Biochemist: The target is a DUF6968 domain-containing protein from Alphaproteobacteria, with this sequence: MGTLCVERDIYCRRAGAWAKGNISVYQPFQDLKFDEKGDTWRCDISIEWQDFSCRKNHYGSNGYQALELALRLVPSLIAATDDFHKRNLALYSGDVILDSASLREFFHARLIGDV

The starting minibinder is: MKVKIIRAKINGKIEANIAVFKEDGVFNAHVIVDDLVVLIEVPEPLEGKTDDETFEEVVKVAKEVAKELVEQIEKENQ

The predicted pose of the binder on its target:
């Protein structure tokens, strides 16, 4: 995973108590093992709270694109979790519950199949 | 180990960004159109297909999904 580029807090509720988790995005790097054109860049993501861990990566043709597109994956990865659907996630301890509306407002993301 | 990165304007207007790659035996496609994201995972080769054939089928599906996402955005903008 390499060097941390950006991170932010995310909070998860268990038994009425909120605990701090983390969203981390790592510096893009050129992934030389896929080098047919020399333009394969990888950006890694780690999302963690209490008993949840998700690690994903994305590829782009340069470091800027890999990072930009990796950041767009983050809200989709959060929205796929059980904790999101159960309204157990928030941007701050007990405040701004993450749901379809707050993902749109704070992450600028739309969910497929929103009503 | 393959990675295929596709950037294309669909209908001449909307940019689609697709990455298709195989990692740890799993075929992955990440389809990104504007603020819409679809993640596709195919955990093993498709029935009756080699790894290369499966990879190319995943590329084809990812392109079809990108077109669907563009259509969704165009419908919402009307």
């Amino acid at each position: 995973m390499g060097t941390l580029c950006v991170e932010r807090d995310i909070y998860c509720r268990r038994a009425g108590a909120w605990a701090k988790g983390n969203i981390s995005v790592y510096q893009p790097f050129q992934d030389l093992k896929f080098d047919e054109k020399g333009d394969t860049w990888r950006c890694d993501i780690s999302i963690e709270w209490q008993d949840f861990s998700c690690r994903k990566n994305h590829y782009g043709s340069n470091g800027y694109q890999a990072l930009e597109l990796a950041l767009r994956l983050v809200p989709s990865l959060i929205a796929a979790t059980d904790d999101f659907h159960k309204r157990n996630l928030a941007l701050y301890s007990g405040d701004v519950i993450l749901d379809s509306a707050s993902l749109r407002e704070f992450f600028h993301a739309r969910l497929i199949g929103d009503v | 180990m393959k990675v295929k990165i596709i950037r294309a304007k669909i209908n001449g207007k909307i940019e689609a960004n697709i990455a298709v790659f195989k990692e740890d035996g799993v075929f992955n496609a990440h389809v990104i159109v504007d603020d819409l994201v679809v993640l596709i995972e195919v955990p093993e080769p498709l029935e009756g297909k080699t790894d290369d054939e499966t990879f190319e089928e995943v590329v084809k599906v990812a392109k079809e999904v990108a077109k669907e996402l563009v259509e969704q955005i165009e419908k919402e903008n009307q």

Structural biologist: All the structures and binding effects here are computed, and only experiments could confirm them.

Biochemist: What does D35K do, in the binder's loop between strands 3 and 4?

Structural biologist: It is predicted to be severely damaging. D35 lies against the target's R110, forming a salt bridge and a hydrogen bond between their backbones. With lysine, no reliable complex emerges. The likely reason is that a positive charge now faces the arginine and repels it.

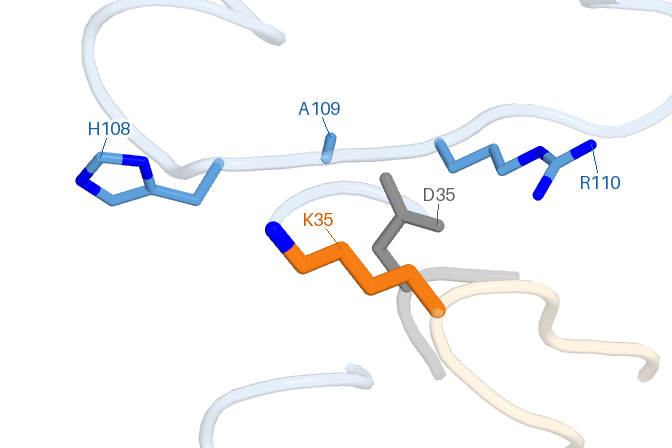
D35K beside target H108, A109 and R110, with the old side chain in gray, the new one in orange and target residues in blue. Here and below, any dashes link polar atoms that lie close in one sampled model; the discussion ignores those that don't recur across predictions.

Biochemist: What about F21L, on the binder's second strand?

Structural biologist: That variant is a far poorer predicted binder. F21 rests against the target's N57 and Y59, whereas the leucine version has no dependable placement. A branched side chain may fit that surface less well than a flat ring.

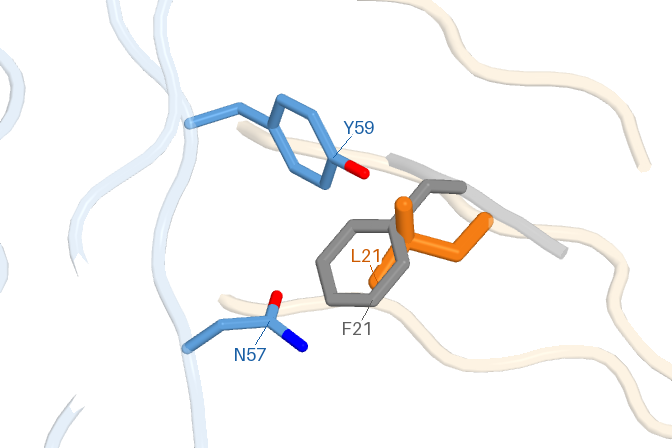
F21L with target N57 and Y59.

Biochemist: And F21S, at the same position?

Structural biologist: Serine is predicted to be advantageous, and this becomes the working design. S21 keeps the contact with target Y59 but gives up N57. The binder's E23 switches its hydrogen bond from N57 to Y59 and settles against that ring. Binder L39 also reaches target L77, while binder E41 loses its salt bridge to target K56. A small polar residue may let the neighbors rearrange, though size alone cannot explain why leucine fares worse than both phenylalanine and serine.

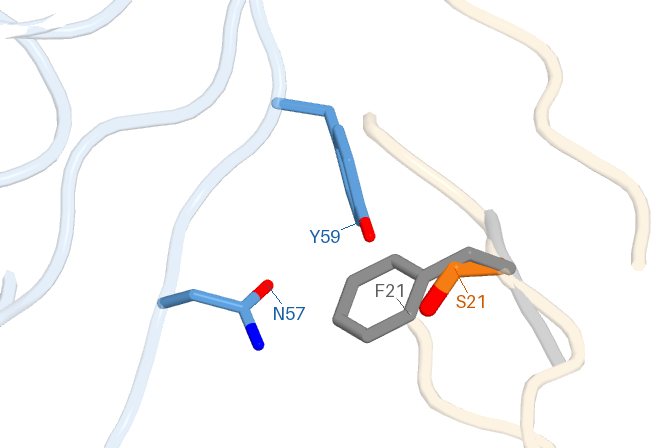
F21S with target N57 and Y59.

Biochemist: How does the binder fare with D34E in the loop after strand 3, plus V37H on strand 4?

Structural biologist: Together they are predicted to be very damaging. D34 has a backbone hydrogen bond with target R72 and a salt bridge with R110, while V37 nestles against target R72 and S76. The variant has no convincing bound arrangement. Glutamate might overshoot, or histidine might crowd the target's helix, but their effects cannot be separated.

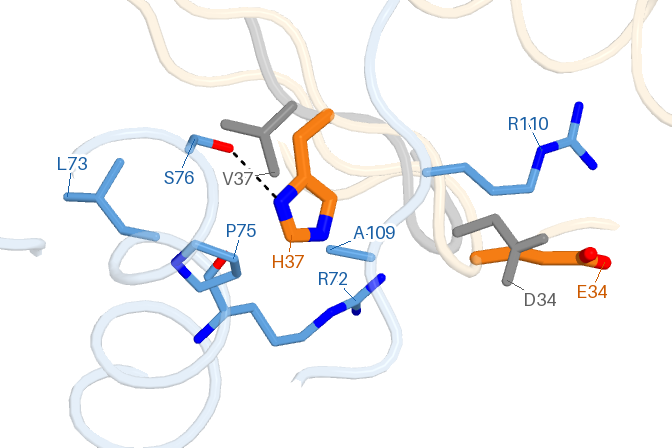
D34E and V37H with target R72, L73, P75, S76, A109 and R110.

Biochemist: Suppose the binder takes M1W at its N-terminus and R7L on strand 1.

Structural biologist: The result is a much poorer predicted binder. M1 leans on the target's K33 and F34, and R7 just brushes target Q65. After the swap, the binding geometry is uncertain. Either the bulky tryptophan or the loss of a polar side chain at position 7 could be responsible.

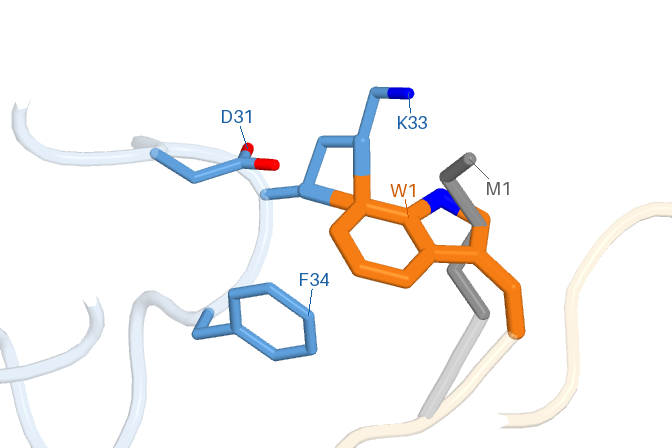
M1W with target D31, K33 and F34.

Biochemist: What does R7A do on its own?

Structural biologist: It is predicted to be highly damaging. The complex can no longer be modelled with confidence, which the arginine's faint contact with target Q65 hardly explains. One possibility is that this spot, near the target's S61 and Q65, needs a polar group.

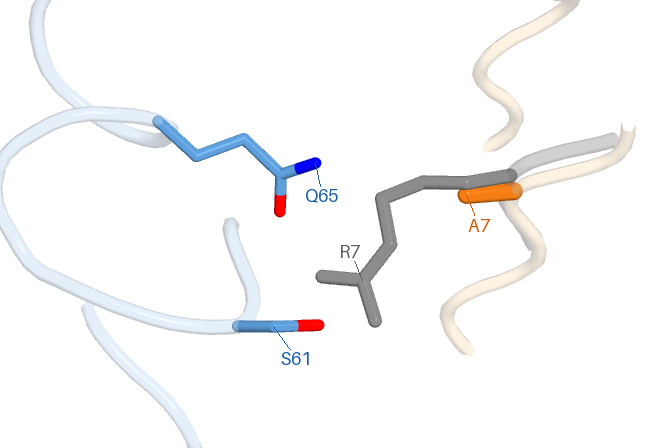
R7A with target S61 and Q65.

Biochemist: And R7Q?

Structural biologist: Glutamine is predicted to be tolerated, with no real gain, so the working design keeps arginine. Q7 grazes target Q65 just as R7 does, which suggests the positive charge is dispensable. Elsewhere, binder H30 loses contact with target L73, and binder L39 with target L77, at no evident cost.

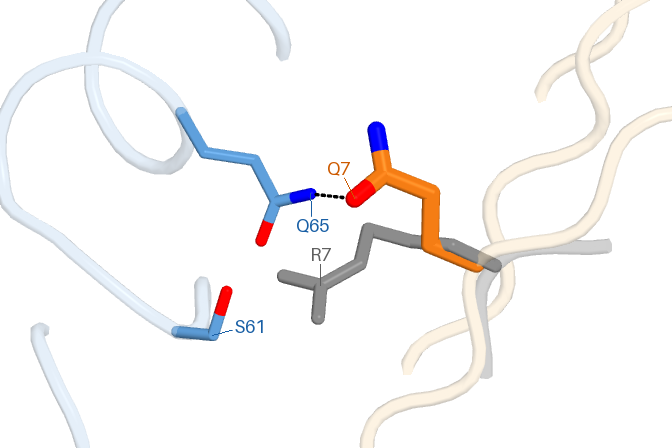
R7Q with target S61 and Q65.

Biochemist: What happens with I5F on the binder's first strand and Q72N in its helix?

Structural biologist: That combination makes a far poorer predicted binder. I5 fits against the target's Y59 and G60, while binder Q72 only skims target V115. No trustworthy complex remains. Glycine lets a neighbor come close to the backbone, so a phenyl ring may be too large there, but Q72N could also contribute.

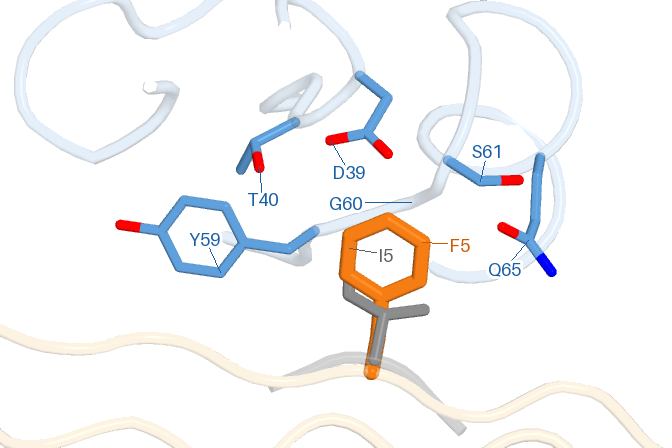
I5F with target D39, T40, Y59, G60, S61 and Q65.

Biochemist: How about L36K, at the start of the binder's fourth strand?

Structural biologist: This mutation is predicted to be severely damaging. L36 lies against the target's R110 and I112, and with lysine the binder finds no well-defined position. Leucine suits isoleucine and the hydrocarbon stretch of arginine, whereas lysine probably weakens that fit and brings a like charge near R110.

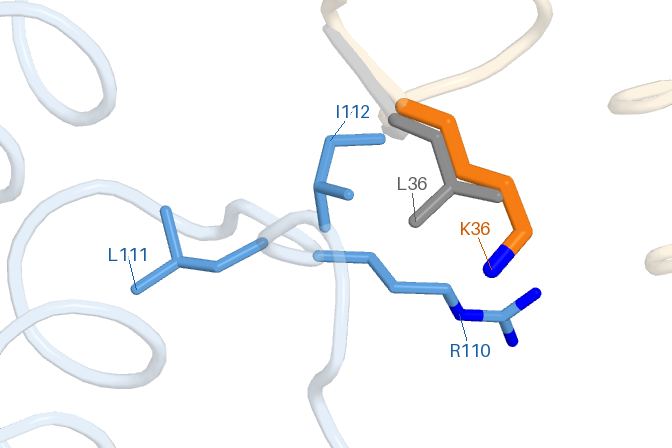
L36K with target R110, L111 and I112.

Biochemist: Back at binder position 7, what does R7E give?

Structural biologist: It is predicted to be tolerated, about level with the working design, and is not kept. Where arginine merely brushes target Q65, glutamate hydrogen bonds to both S61 and Q65. New bonds need not bring a net gain, perhaps because a carboxylate pays heavily for shedding water.

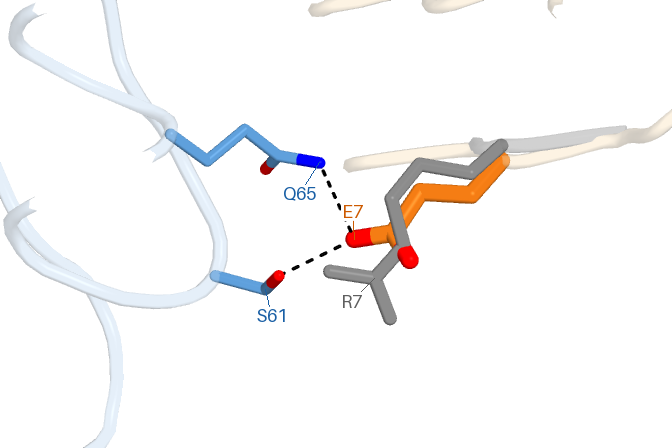
R7E with target S61 and Q65.

Biochemist: And R7N?

Structural biologist: This variant is a better predicted binder, so N7 joins S21 in the working design. Asparagine replaces arginine's glancing contact with hydrogen bonds to target S61 and Q65. Meanwhile, binder N17 loses its hydrogen bond to Q65, and binder D35 its backbone bond to target R110. Glutamate reaches the same partners without a gain, and glutamine does not form these bonds, so I infer that being both short and neutral helps.

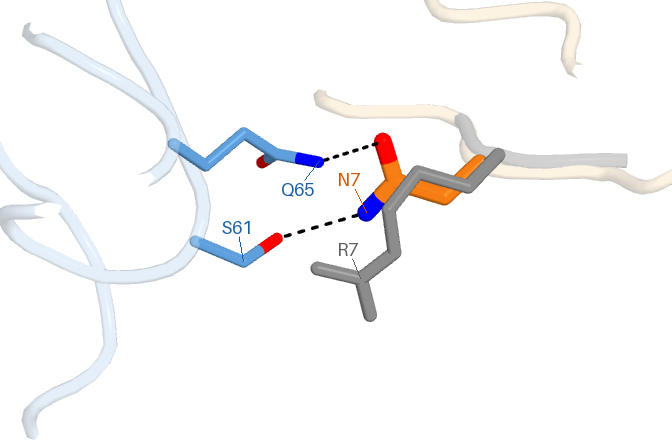
R7N with target S61 and Q65.

Biochemist: What comes of E23Y on the binder's second strand, with L69Y in its helix?

Structural biologist: The pair is predicted to be strongly damaging. E23 forms a salt bridge with target R42 and both touches and hydrogen bonds to Y59, despite the like charge of target D31 nearby. Y23 makes no lasting contact with the target. Binder position 69 skims target I112 before and after. Binder M1 also loses target K33, and binder D34 its salt bridge to R110. Losing the glutamate's interactions is a plausible cause, though it is not isolated.

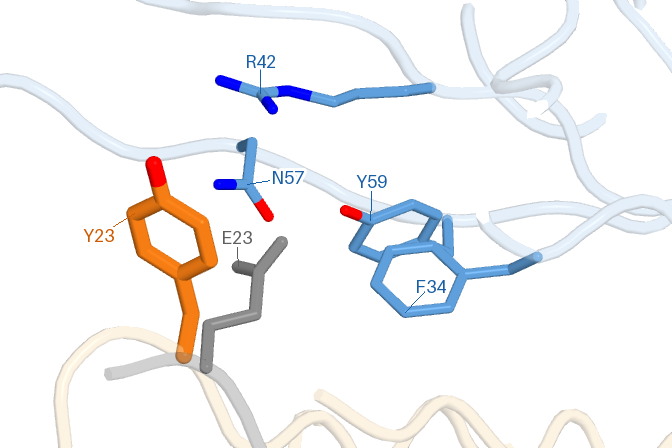
E23Y with target F34, R42, N57 and Y59.

Biochemist: What about H30K, on the binder's third strand?

Structural biologist: Lysine there makes a much poorer predicted binder. H30 sits against the target's H58 and hydrogen bonds to it, while the variant has no credible docking arrangement. A compact ring offers a flat face and a directed hydrogen bond, which a flexible, charged chain probably cannot reproduce.

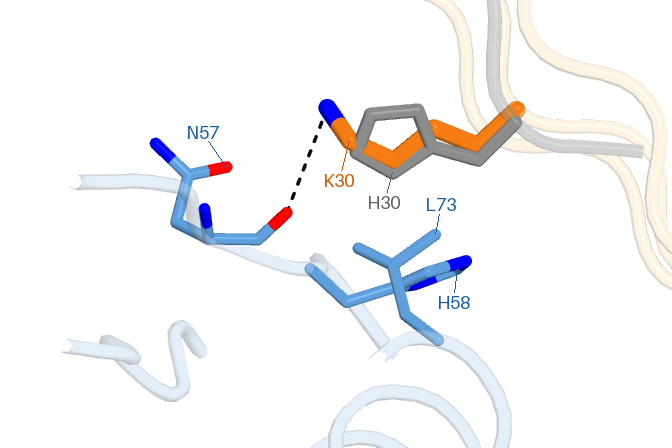
H30K with target N57, H58 and L73.

Biochemist: And V61I, in the binder's helix?

Structural biologist: It is predicted to be essentially neutral, and valine stays. Neither residue keeps up any contact with the target, so an extra methyl group presumably matters little to the interface.

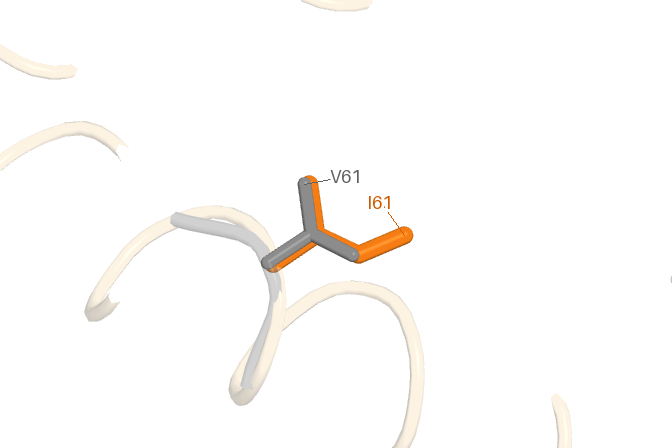
V61I, with no target residue close enough to be drawn.

Biochemist: What if the binder carries E23D and H30Q together, on strands 2 and 3?

Structural biologist: They are predicted to be very damaging. E23 engages target R42 and Y59, and H30 engages target H58, but with both replaced the complex becomes unreliable. Aspartate keeps the charge with less reach, and glutamine keeps hydrogen bonding ability without the ring. Either shortfall might be enough.

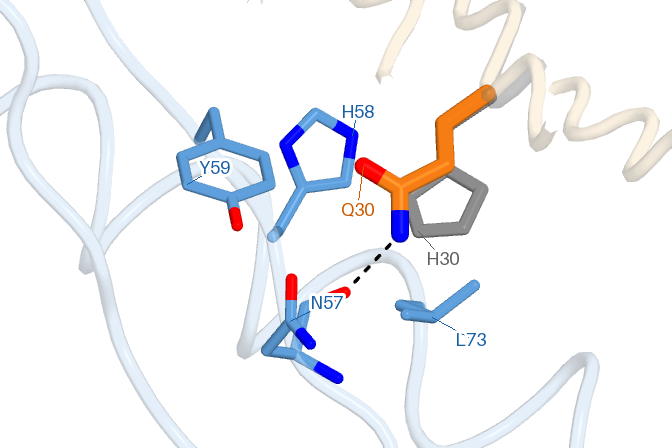
H30Q with target N57, H58, Y59 and L73.

Biochemist: How do V3I and A19G work out, on the binder's first and second strands?

Structural biologist: This is a far poorer predicted binder. V3 tucks against the target's F34, T40 and Y59, and A19 also touches Y59. The variant has no clear binding mode. Isoleucine may overfill a snug site, while glycine removes a methyl group and can destabilize a strand. Neither can be blamed individually.

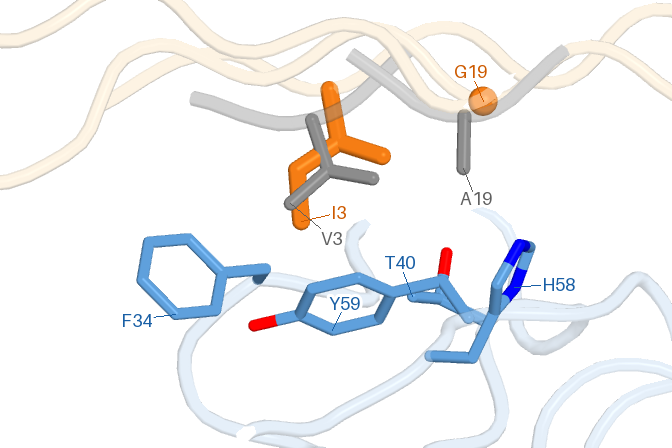
V3I and A19G with target F34, T40, H58 and Y59.

Biochemist: What about K2Q on the binder's first strand with I32T on its third?

Structural biologist: The predicted effect is heavily damaging. Binder position 2 grazes target F34 either way. I32 contacts the target's L69 and L73, but threonine keeps only L69. Binder L39 picks up L73, yet binder A19 and E23 no longer rest against target Y59, and binder H30 loses its hydrogen bond to H58. A smaller, polar residue beside those leucines may unsettle the sheet's fit, although K2Q cannot be excluded.

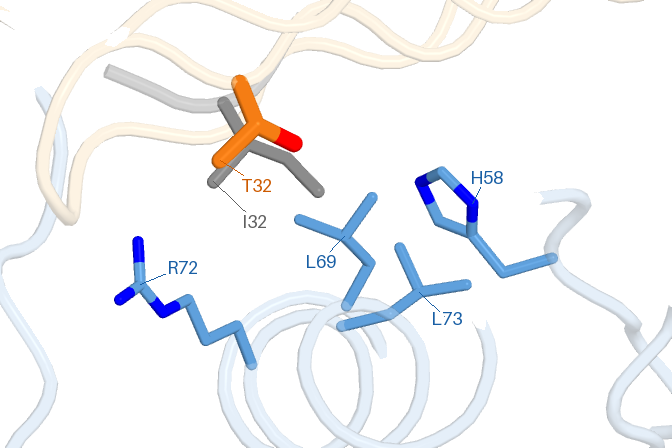
I32T with target H58, L69, R72 and L73.

Biochemist: What does L69F do in the binder's helix?

Structural biologist: Phenylalanine is predicted to be tolerated, without enough difference to change the working design. It makes real contact with target I112, which leucine only brushes. Binder D35 regains its backbone bond to target R110 and binder L39 reaches L73, but binder D34 loses its salt bridge to R110. These changes may roughly cancel.

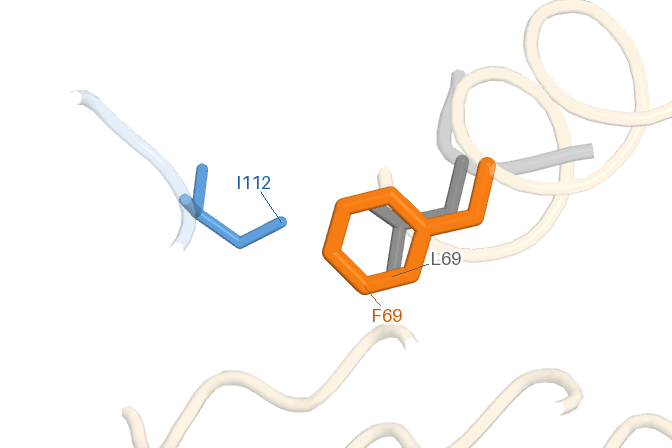
L69F with target I112.

Biochemist: And M1G at the binder's N-terminus, with L39I on strand 4?

Structural biologist: The pair is predicted to be advantageous and enters the working design. M1 leans on target K33 and F34, whereas glycine barely reaches F34. L39 contacts target L77, while I39 spans both L73 and L77. Binder I32 gives up L73, and binder D34 its salt bridge to R110. Isoleucine favors strands and may fit those leucines better, but the credit belongs to both mutations jointly.

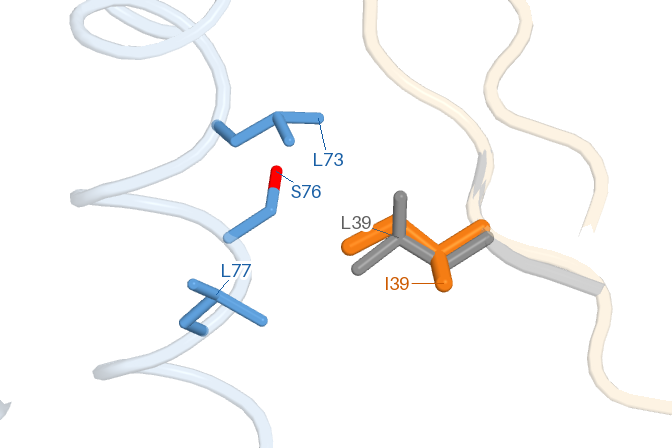
L39I with target L73, S76 and L77.

Biochemist: Which design comes out best overall?

Structural biologist: The one carrying M1G, R7N, F21S and L39I. It is a far better predicted binder than the start, and its interface is modelled with confidence. Its sequence is: GKVKIINAKINGKIEANIAVSKEDGVFNAHVIVDDLVVIIEVPEPLEGKTDDETFEEVVKVAKEVAKELVEQIEKENQ

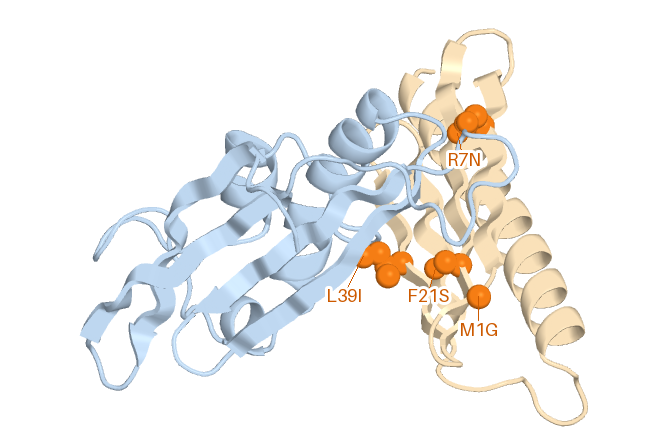
The whole final complex, with the target in pale blue, the binder in pale orange and side chains that differ from the start as orange spheres.

Biochemist: So what does this target want from a binder?

Structural biologist: The predictions favor a sheet of compact side chains, with polar partners placed precisely. Around the target's Y59, that means binder V3, I5, A19 and S21, with E23 reaching both Y59 and R42. Binder position 7 does best as asparagine, bonding to target S61 and Q65, and position 30 as histidine, against target H58. Hydrophobic I32, V37 and I39 on the binder cover the target's helical surface at L69, R72, L73, S76 and L77. Target R110 favors acidic partners, binder D35 and E76, while binder L36 and V38 meet target I112. Binder D34 adds a backbone hydrogen bond with target R72, and binder E41 pairs with target K56.

On the binder, the predictions argue against lysine at 30, 35 or 36, leucine at 21 and alanine at 7. More tentatively, since these changes come in pairs, they discourage extra bulk at 3, 5 or 37, glycine at 19, a polar residue at 32, and replacing E23 or D34. Helix positions 61 and 69 accept a somewhat larger hydrophobic side chain, without predicted benefit.